# Antibody Fv variants against ornithine aminotransferase

Target, ornithine aminotransferase from Pentapetalae (possibly a single domain): MHKLSLDISQFYRSAQLGQELRHHLLKIQQQYPNYIREVQGRGLFNAVELNSKNLCPISAYDICLQLKERVLAKPTHDTIIRLTPPLSISLDELQEASKALSDVLEHDLPKMQKAKPEHVSPTSSNICDRCIE

Starting Fv: VH: EVQLQESGPSLVKPSQTLSLTCSVTGDSITFGSWSWIRKFPGNKLEYMGYINYSGSTDYHPSLKSRISITRDTSKNQYYLQLNSVTTEDTATYYCARRPLDYWGQGTSVTVSS VL: DIVLTQSPATLSVTPGDSVSLSCRASQSVLNNLHWYQQKSHESPRLLIKYANYLQSGIPSRFSGSGSGTDFTLSINSVETEDFGMYFCQQSFDEPYTFGGGTKLEIK

In silico complex, binder last:
């Protein structure tokens, strides 16, 4: 009885945390639709697809580096950030990770782009070569 | 729905400190960044600065020596303090959420002896 | 500081006209350019963010275009409620700055 009650409680907590994470990610997408193309996932397994054209020359990897150790975020194909926090994550830690992503997109990203300006040749593209792919 | 409301004095004497409060409902100031903007007579807008979710701030360089933006997360309020005001600080002051999608209604502040 | 130059300063039109408002930045802001409407005795209202993303609740007759240094706000078939001031604002380089505004008025 106690073991079953604890397992059910952890299941509902995990589902609630996943819903909370996805809610925050969708709010961030609504605020920054130019940077976040799509939010996908179920439970605590979520992914953010970036609009690489508007991030040029910044990749998902660069954003993950800026996020540091707050949440296990892994870039995939330079355009996807996977958010797979452990089941033991606290609500506060989950919210901190979401807030850090928002701050990176809002505050750090323009500074990162300014530090890494890409000059587009008049004959090649309106975006850097890394972002065309 | 997110709502912001400025409050504070409408008249401040030169050399005194202007103190304004922004009360936020419908969102938490522990998420995103929260700004102060002012509009001078003649319709010129100036971005004064912001406080982000972690409490870090960034200020307009011309104001940096006399501006302070702080917050009280338990009240869901953030504050503007502008020291040593002059008549040139007469303006309508707005609080707004970044990326400036929700604004308060504004509060008119006159600096006069 | 990045200077945003809006033109024209005043634009007089008849309801039903389609118009374009210009904002030019003194240096590239990429797509970090936003458009606001301010009517008399109201606070600014966000219309377009990041050059061309329409804010929720804004009528589809508003659209934005441009990147880098040259940006345009377009209003298809101006309605009487659209008259007022329009400002652009950049968020690429601090300090963030606003344009001087374009007044849209009835002819």
């Amino acid at each position: 009885m106690h073991k079953l009650s604890l397992d059910i409680s952890q299941f509902y907590r995990s589902a609630q945390l996943g819903q909370e994470l996805r809610h925050h990610l969708l709010k961030i997408q609504q605020q920054y639709p130019n940077y976040i193309r799509e939010v996908q996932g179920r439970g605590l397994f979520n992914a953010v697809e970036l609009n690489s054209k508007n991030l040029c020359p910044i990749s998902a990897y660069d954003i993950c580096l800026q996020l540091k150790e707050r949440v296990l975020a892994k870039p995939t194909h330079d355009t996807i950030i996977r958010l797979t926090p452990p089941l033991s994550i606290s609500l506060d830690e989950l919210q901190e990770a979401s807030k850090a992503l928002s701050d990176v997109l809002e505050h750090d990203l323009p500074k990162m782009q300014k530090a890494k300006p890409e000059h587009v040749s008049p004959t090649s593209s309106n975006i850097c070569d890394r972002c065309i792919e | 729905e997110v709502q912001l409301q400025e409050s504070g004095p409408s008249l401040v004497k030169p050399s005194q400190t202007l103190s304004l409060t922004c009360s936020v409902t419908g969102d938490s100031i522990t998420f995103g960044s929260w700004s102060w903007i002012r509009k001078f007579p003649g319709n010129k807008l100036e971005y004064m600065g912001y406080i982000n979710y972690s409490g870090s701030t960034d200020y307009h360089p011309s104001l940096k020596s006399r501006i302070s933006i702080t917050r009280d997360t338990s009240k869901n309020q953030y504050y503007l303090q502008l020291n040593s005001v002059t008549t040139e600080d007469t303006a309508t002051y707005y609080c707004a959420r970044r990326p400036l999608d929700y604004w308060g209604q504004g509060t008119s502040v006159t600096v006069s002896s | 500081d990045i200077v945003l130059t809006q033109s024209p300063a005043t634009l007089s039109v008849t309801p039903g006209d389609s118009v374009s408002l210009s904002c030019r930045a003194s240096q590239s802001v990429l797509n970090n350019l936003h458009w606001y409407q301010q009517k008399s005795h109201e606070s600014p209202r966000l219309l377009i963010k990041y050059a061309n993303y329409l804010q929720s609740g804004i009528p589809s007759r508003f659209s934005g275009s441009g990147s880098g240094t040259d940006f345009t706000l377009s209003i298809n078939s101006v309605e009487t409620e659209d008259f007022g001031m329009y400002f652009c604002q950049q968020s690429f380089d601090e300090p963030y700055t606003f344009g001087g505004g374009t007044k849209l008025e009835i002819k």

The site is largely helical. The heavy chain faces a charged stretch from target E96 to H107, along with K27 and R70. The light chain covers the target's Y32–Y35 loop, N54, and a helical patch from P110 to K114. Residues are numbered sequentially along each chain, with no antibody numbering scheme. Nothing is measured in a lab: every structure and outcome is a computed prediction.

## Light-chain N31->S/N32->D

In CDR-L1, light-chain N31 hydrogen-bonds to target N54, and N32 to target Y35. Changing both is predicted to weaken binding sharply. The variant has no reliable pose, so its contacts cannot be read. The shorter serine may fall short of N54, or the new charge may be unwelcome, but the two effects cannot be separated.

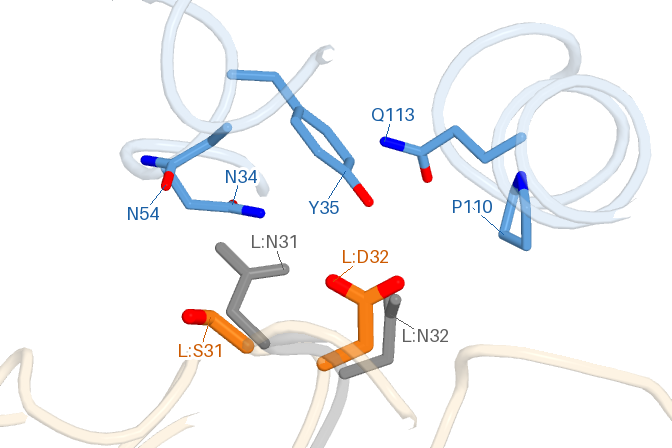
Light-chain N31->S/N32->D, overlaid on the earlier pose near target N34, Y35, N54, P110 and Q113, with old side chains gray, new ones orange and target residues blue. The close-ups each come from a single predicted structure, whose polar contacts are dashed; the discussion ignores those that don't recur across predictions.

## Heavy-chain D27->S/Y50->L

Heavy-chain D27 (CDR-H1) forms a salt bridge with target K27, while Y50 (CDR-H2) both hydrogen-bonds to and rests against target H107. This variant underperforms the starting design in silico by a wide margin and finds no dependable pose. Serine lacks the charge and leucine lacks the ring and hydroxyl, so either change could be responsible.

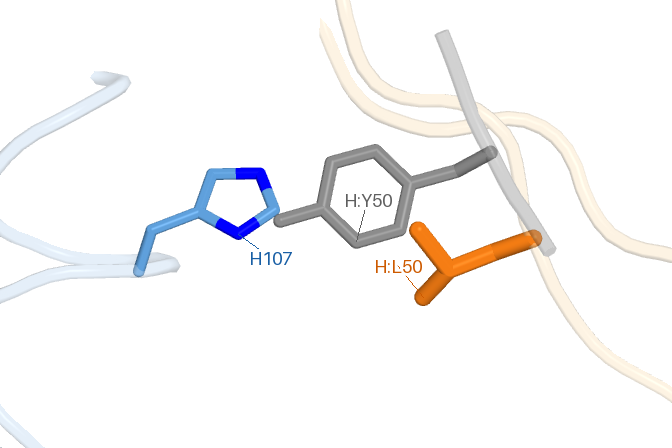
Heavy-chain Y50->L beside target H107.

## Light-chain Y50->Q

Light-chain Y50, in CDR-L2, lies against target Y32, N34 and Y35. With glutamine here, predicted binding is greatly reduced, and the model cannot place the Fv with confidence. This single change suggests that the target loop needs a broad aromatic face, which a flexible amide cannot supply.

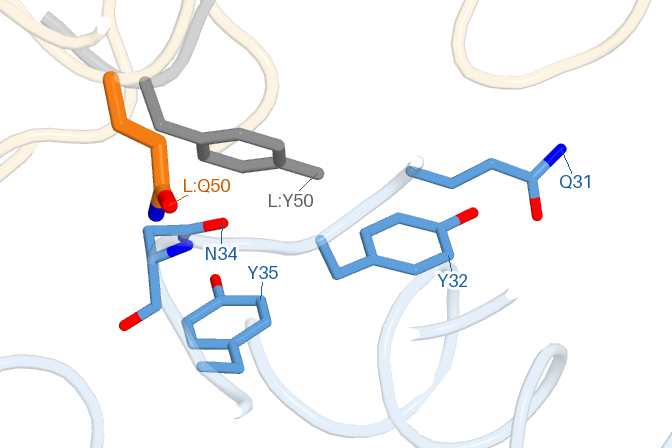
Light-chain Y50->Q, overlaid on the earlier pose near target Q31, Y32, N34 and Y35.

## Light-chain E94->D

Light-chain E94, in CDR-L3, only grazes target K111. Shortening it to aspartate is predicted to diminish binding. D94 still grazes K111, but light-chain Y50 loses its contact with target Y35, and light-chain F92 its contact with target P110. A small shift of the light chain is possible, though the contacts give no clear cause.

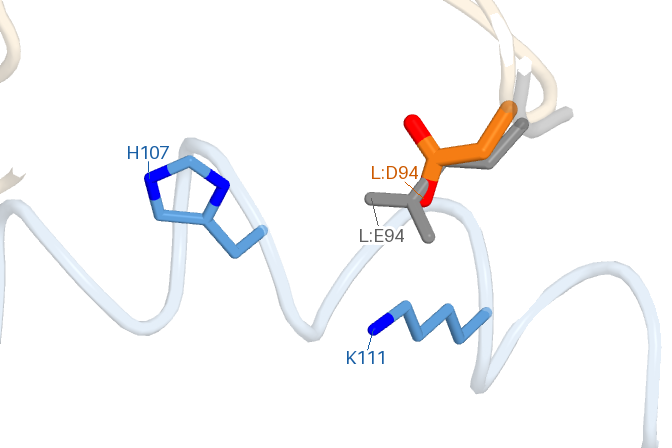
Light-chain E94->D near target H107 and K111.

## Heavy-chain S33->N

Heavy-chain S33, in CDR-H1, sits at the fringe of target D103 and E106. Predicted binding is essentially unchanged with asparagine. N33 reaches E106 and hydrogen-bonds to it, while heavy-chain N52 loses its bond to target D103, so gain and loss may cancel. The starting design remains the running best.

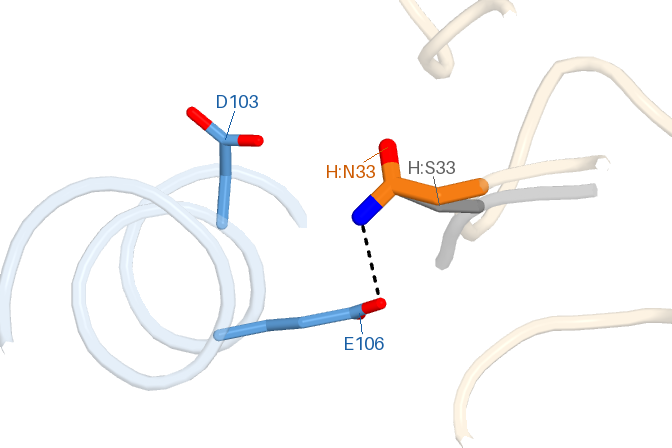
Heavy-chain S33->N near target D103 and E106.

## Heavy-chain Y53->F / light-chain Y50->P

Heavy-chain Y53 (CDR-H2) hydrogen-bonds to target R70 and lies along E96, K99, A100 and D103. Light-chain Y50 is the ring against the target's Y32–Y35 loop. Together the changes are predicted to weaken binding severely, and no credible pose emerges. Given the glutamine result, losing the light-chain ring may be enough, which leaves the cost of the heavy-chain change unknown.

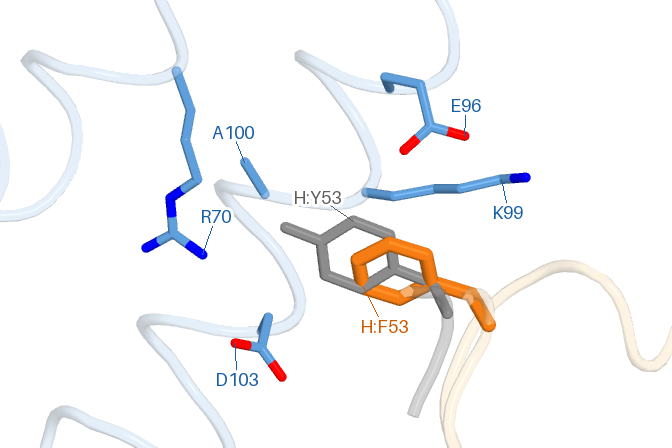
Heavy-chain Y53->F among target R70, E96, K99, A100 and D103.

## Heavy-chain F31->W / light-chain N52->K

Heavy-chain F31 (CDR-H1) nestles among target K27, I28, S98, K99 and S102. Light-chain N52 (CDR-L2) has no lasting contact with the target. The variant outperforms the starting design in silico and becomes the running best, carrying both changes forward.

W31 keeps S98 and K99, and trades the other contacts for H24 and Q95. The larger indole plausibly spans the two helices more effectively. K52 makes no lasting contact either, but an indirect contribution cannot be excluded because neither change is tested alone.

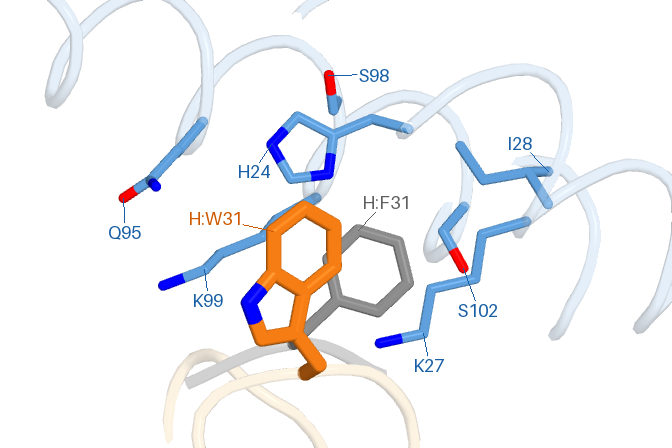
Heavy-chain F31->W among target H24, K27, I28, Q95, S98, K99 and S102.

## Heavy-chain Y53->F / light-chain Y53->E

In the running best, heavy-chain Y53 lies along target K99, A100 and D103, and light-chain Y53 (CDR-L2) covers target P33 and N34. Predicted binding is drastically reduced by this pair, with no trustworthy pose. Glutamate is probably a poor substitute for a ring against proline. However, both variants carrying heavy-chain F53 fare badly, so its missing hydroxyl may also matter.

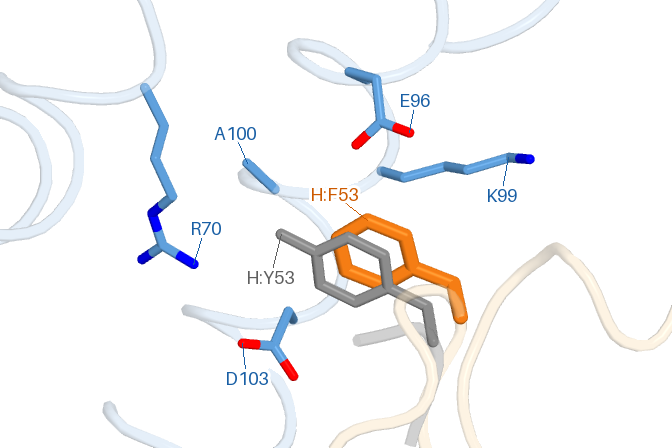
Heavy-chain Y53->F near target R70, E96, K99, A100 and D103.

## Heavy-chain S54->R

Heavy-chain S54, in CDR-H2, makes no consistent contact with the target. Arginine here is predicted to boost binding, and the change joins the running best. R54 forms a salt bridge with target E96, and heavy-chain R98 gains contact with target H107. The likely benefit is that a long, positive side chain reaches a carboxylate that serine cannot.

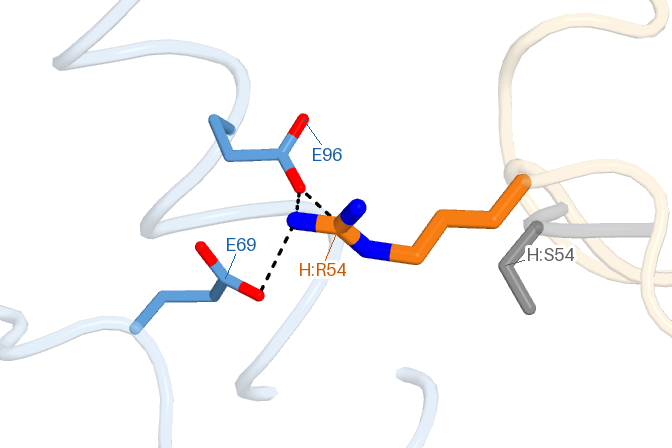
Heavy-chain S54->R near target E69 and E96.

## Heavy-chain S33->R

Heavy-chain S33 now hydrogen-bonds to target H107. With arginine in its place, predicted binding stays about level, and serine is kept.

R33 forms salt bridges with target D103 and E106, and both bonds to and leans on H107. Heavy-chain P99 gains contact with target Q31 and Y32, and light-chain Y53 bonds to target N54. Against that, heavy-chain Y50 and R98 no longer press on H107, and heavy-chain N52 loses its bond to D103. The charge suits the site, but the bulk seems to displace neighbors already using it.

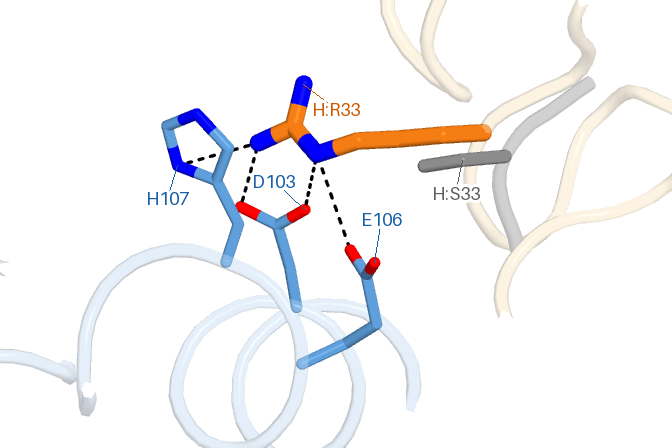
Heavy-chain S33->R near target D103, E106 and H107.

## Light-chain Y96->L

Light-chain Y96, in CDR-L3, just brushes target H107. Predicted binding is improved with leucine, making this variant the running best. L96 has no persistent target contact. Elsewhere, heavy-chain P99 gains target Q31 and light-chain F92 loses target P110. A smaller side chain may let the neighboring loops settle differently, but the contacts do not explain the gain.

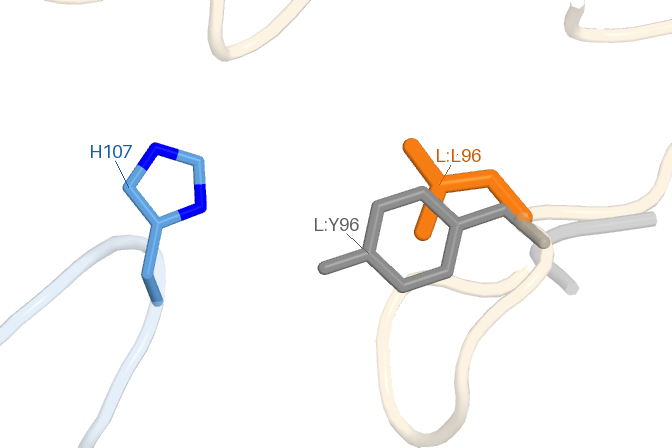
Light-chain Y96->L near target H107.

## Heavy-chain S33->D

Heavy-chain S33 still hydrogen-bonds to target H107. The aspartate variant underperforms the running best in silico. D33 keeps that bond and rests against H107, but brings a negative charge close to target D103 and E106. Heavy-chain N52 and Y53 also lose their bonds to target D103 and E96, respectively. Asparagine and arginine both cost the N52 bond with no net penalty, so repulsion is the likelier cause.

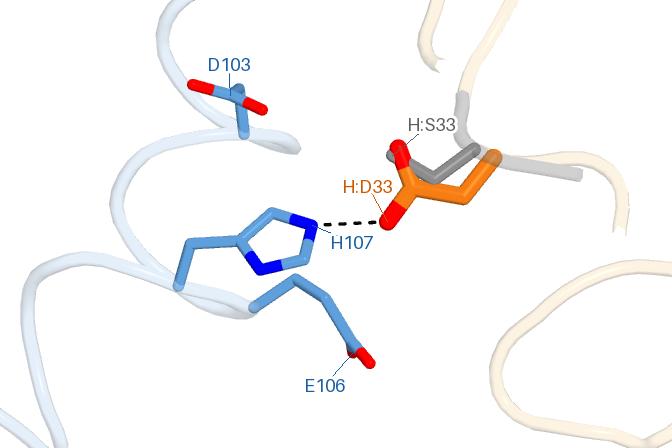
Heavy-chain S33->D near target D103, E106 and H107.

## Light-chain F92->W/D93->N

Light-chain F92 and D93, in CDR-L3, both lie against target K114, and D93 forms a salt bridge with it. The double change is predicted to diminish binding. W92 spreads across target P110, Q113 and K114 and adds a backbone hydrogen bond to K114. N93 offers only a neutral hydrogen bond to the lysine, and light-chain L30 loses Q113. The lost salt bridge or crowding by the indole may outweigh the wider coverage.

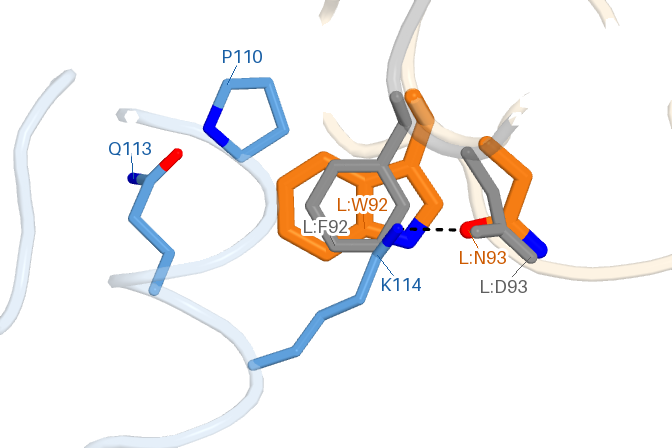
Light-chain F92->W/D93->N near target P110, Q113 and K114.

## Light-chain Y53->F

Light-chain Y53 covers target P33 and N34. Removing its hydroxyl leaves predicted binding practically unchanged, and tyrosine stays. F53 covers the same residues, suggesting that the ring does the work here.

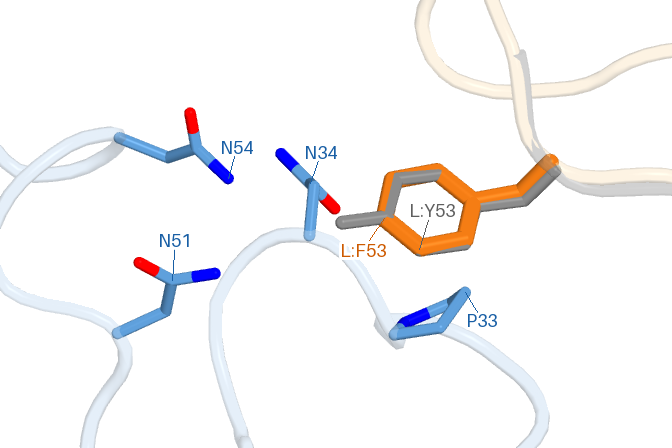
Light-chain Y53->F near target P33, N34, N51 and N54.

## Light-chain N32->L

Light-chain N32 hydrogen-bonds to target Y35. The leucine variant roughly matches the running best in silico and is not carried forward. L32 gives up the bond and rests on target P110, while light-chain Y50 loses contact with Y35. Nonpolar contact apparently compensates, so this hydrogen bond alone is unlikely to explain the earlier N31->S/N32->D result.

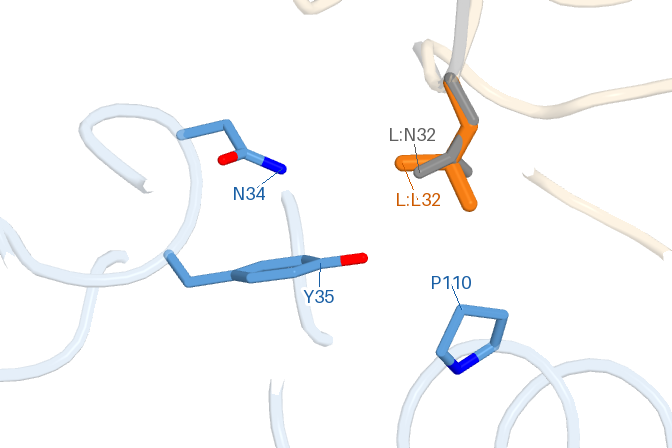
Light-chain N32->L near target N34, Y35 and P110.

## The overall best design

The best design combines heavy-chain F31->W/S54->R with light-chain N52->K/Y96->L. It far outperforms the starting design in silico, and its interface is modelled with confidence.

Final Fv: VH: EVQLQESGPSLVKPSQTLSLTCSVTGDSITWGSWSWIRKFPGNKLEYMGYINYRGSTDYHPSLKSRISITRDTSKNQYYLQLNSVTTEDTATYYCARRPLDYWGQGTSVTVSS VL: DIVLTQSPATLSVTPGDSVSLSCRASQSVLNNLHWYQQKSHESPRLLIKYAKYLQSGIPSRFSGSGSGTDFTLSINSVETEDFGMYFCQQSFDEPLTFGGGTKLEIK

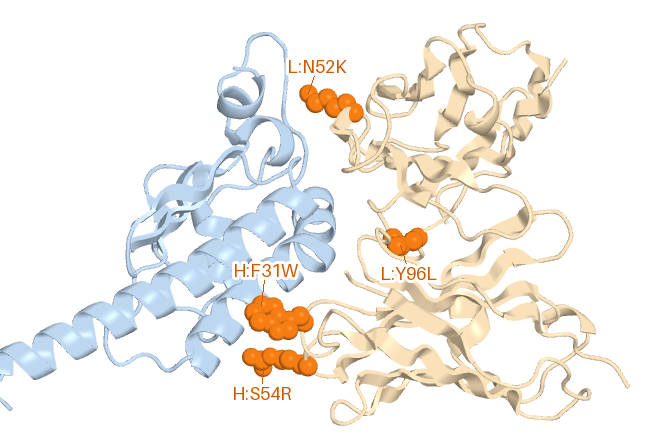
The final complex, with the target pale blue, the Fv pale orange, and side chains that differ from the start as orange spheres.

## What the target wants

The predictions favor aromatic rings against the target's Y32–Y35 loop. Light-chain Y50 has the clearest support, and either tyrosine or phenylalanine serves at light-chain 53. Nearby, light-chain 32 accepts asparagine or leucine.

Along the target's E96–H107 stretch, they favor arginine at heavy-chain 54 to pair with E96, in a design where heavy-chain R98 pairs with E106. Heavy-chain 33 can stay small, since asparagine and arginine bring no net gain. Tryptophan at heavy-chain 31 is favored, though only tested alongside light-chain K52, and leucine is preferred to tyrosine at light-chain 96.

Heavy-chain Y50 on H107, heavy-chain Y53 by R70 and E96, light-chain N31 at N54, and light-chain F92 and D93 on K114 look worth keeping, although each is changed only in combination. The predictions argue against negative charge beside target D103 and E106, removing the light-chain Y50 ring, and shortening light-chain E94.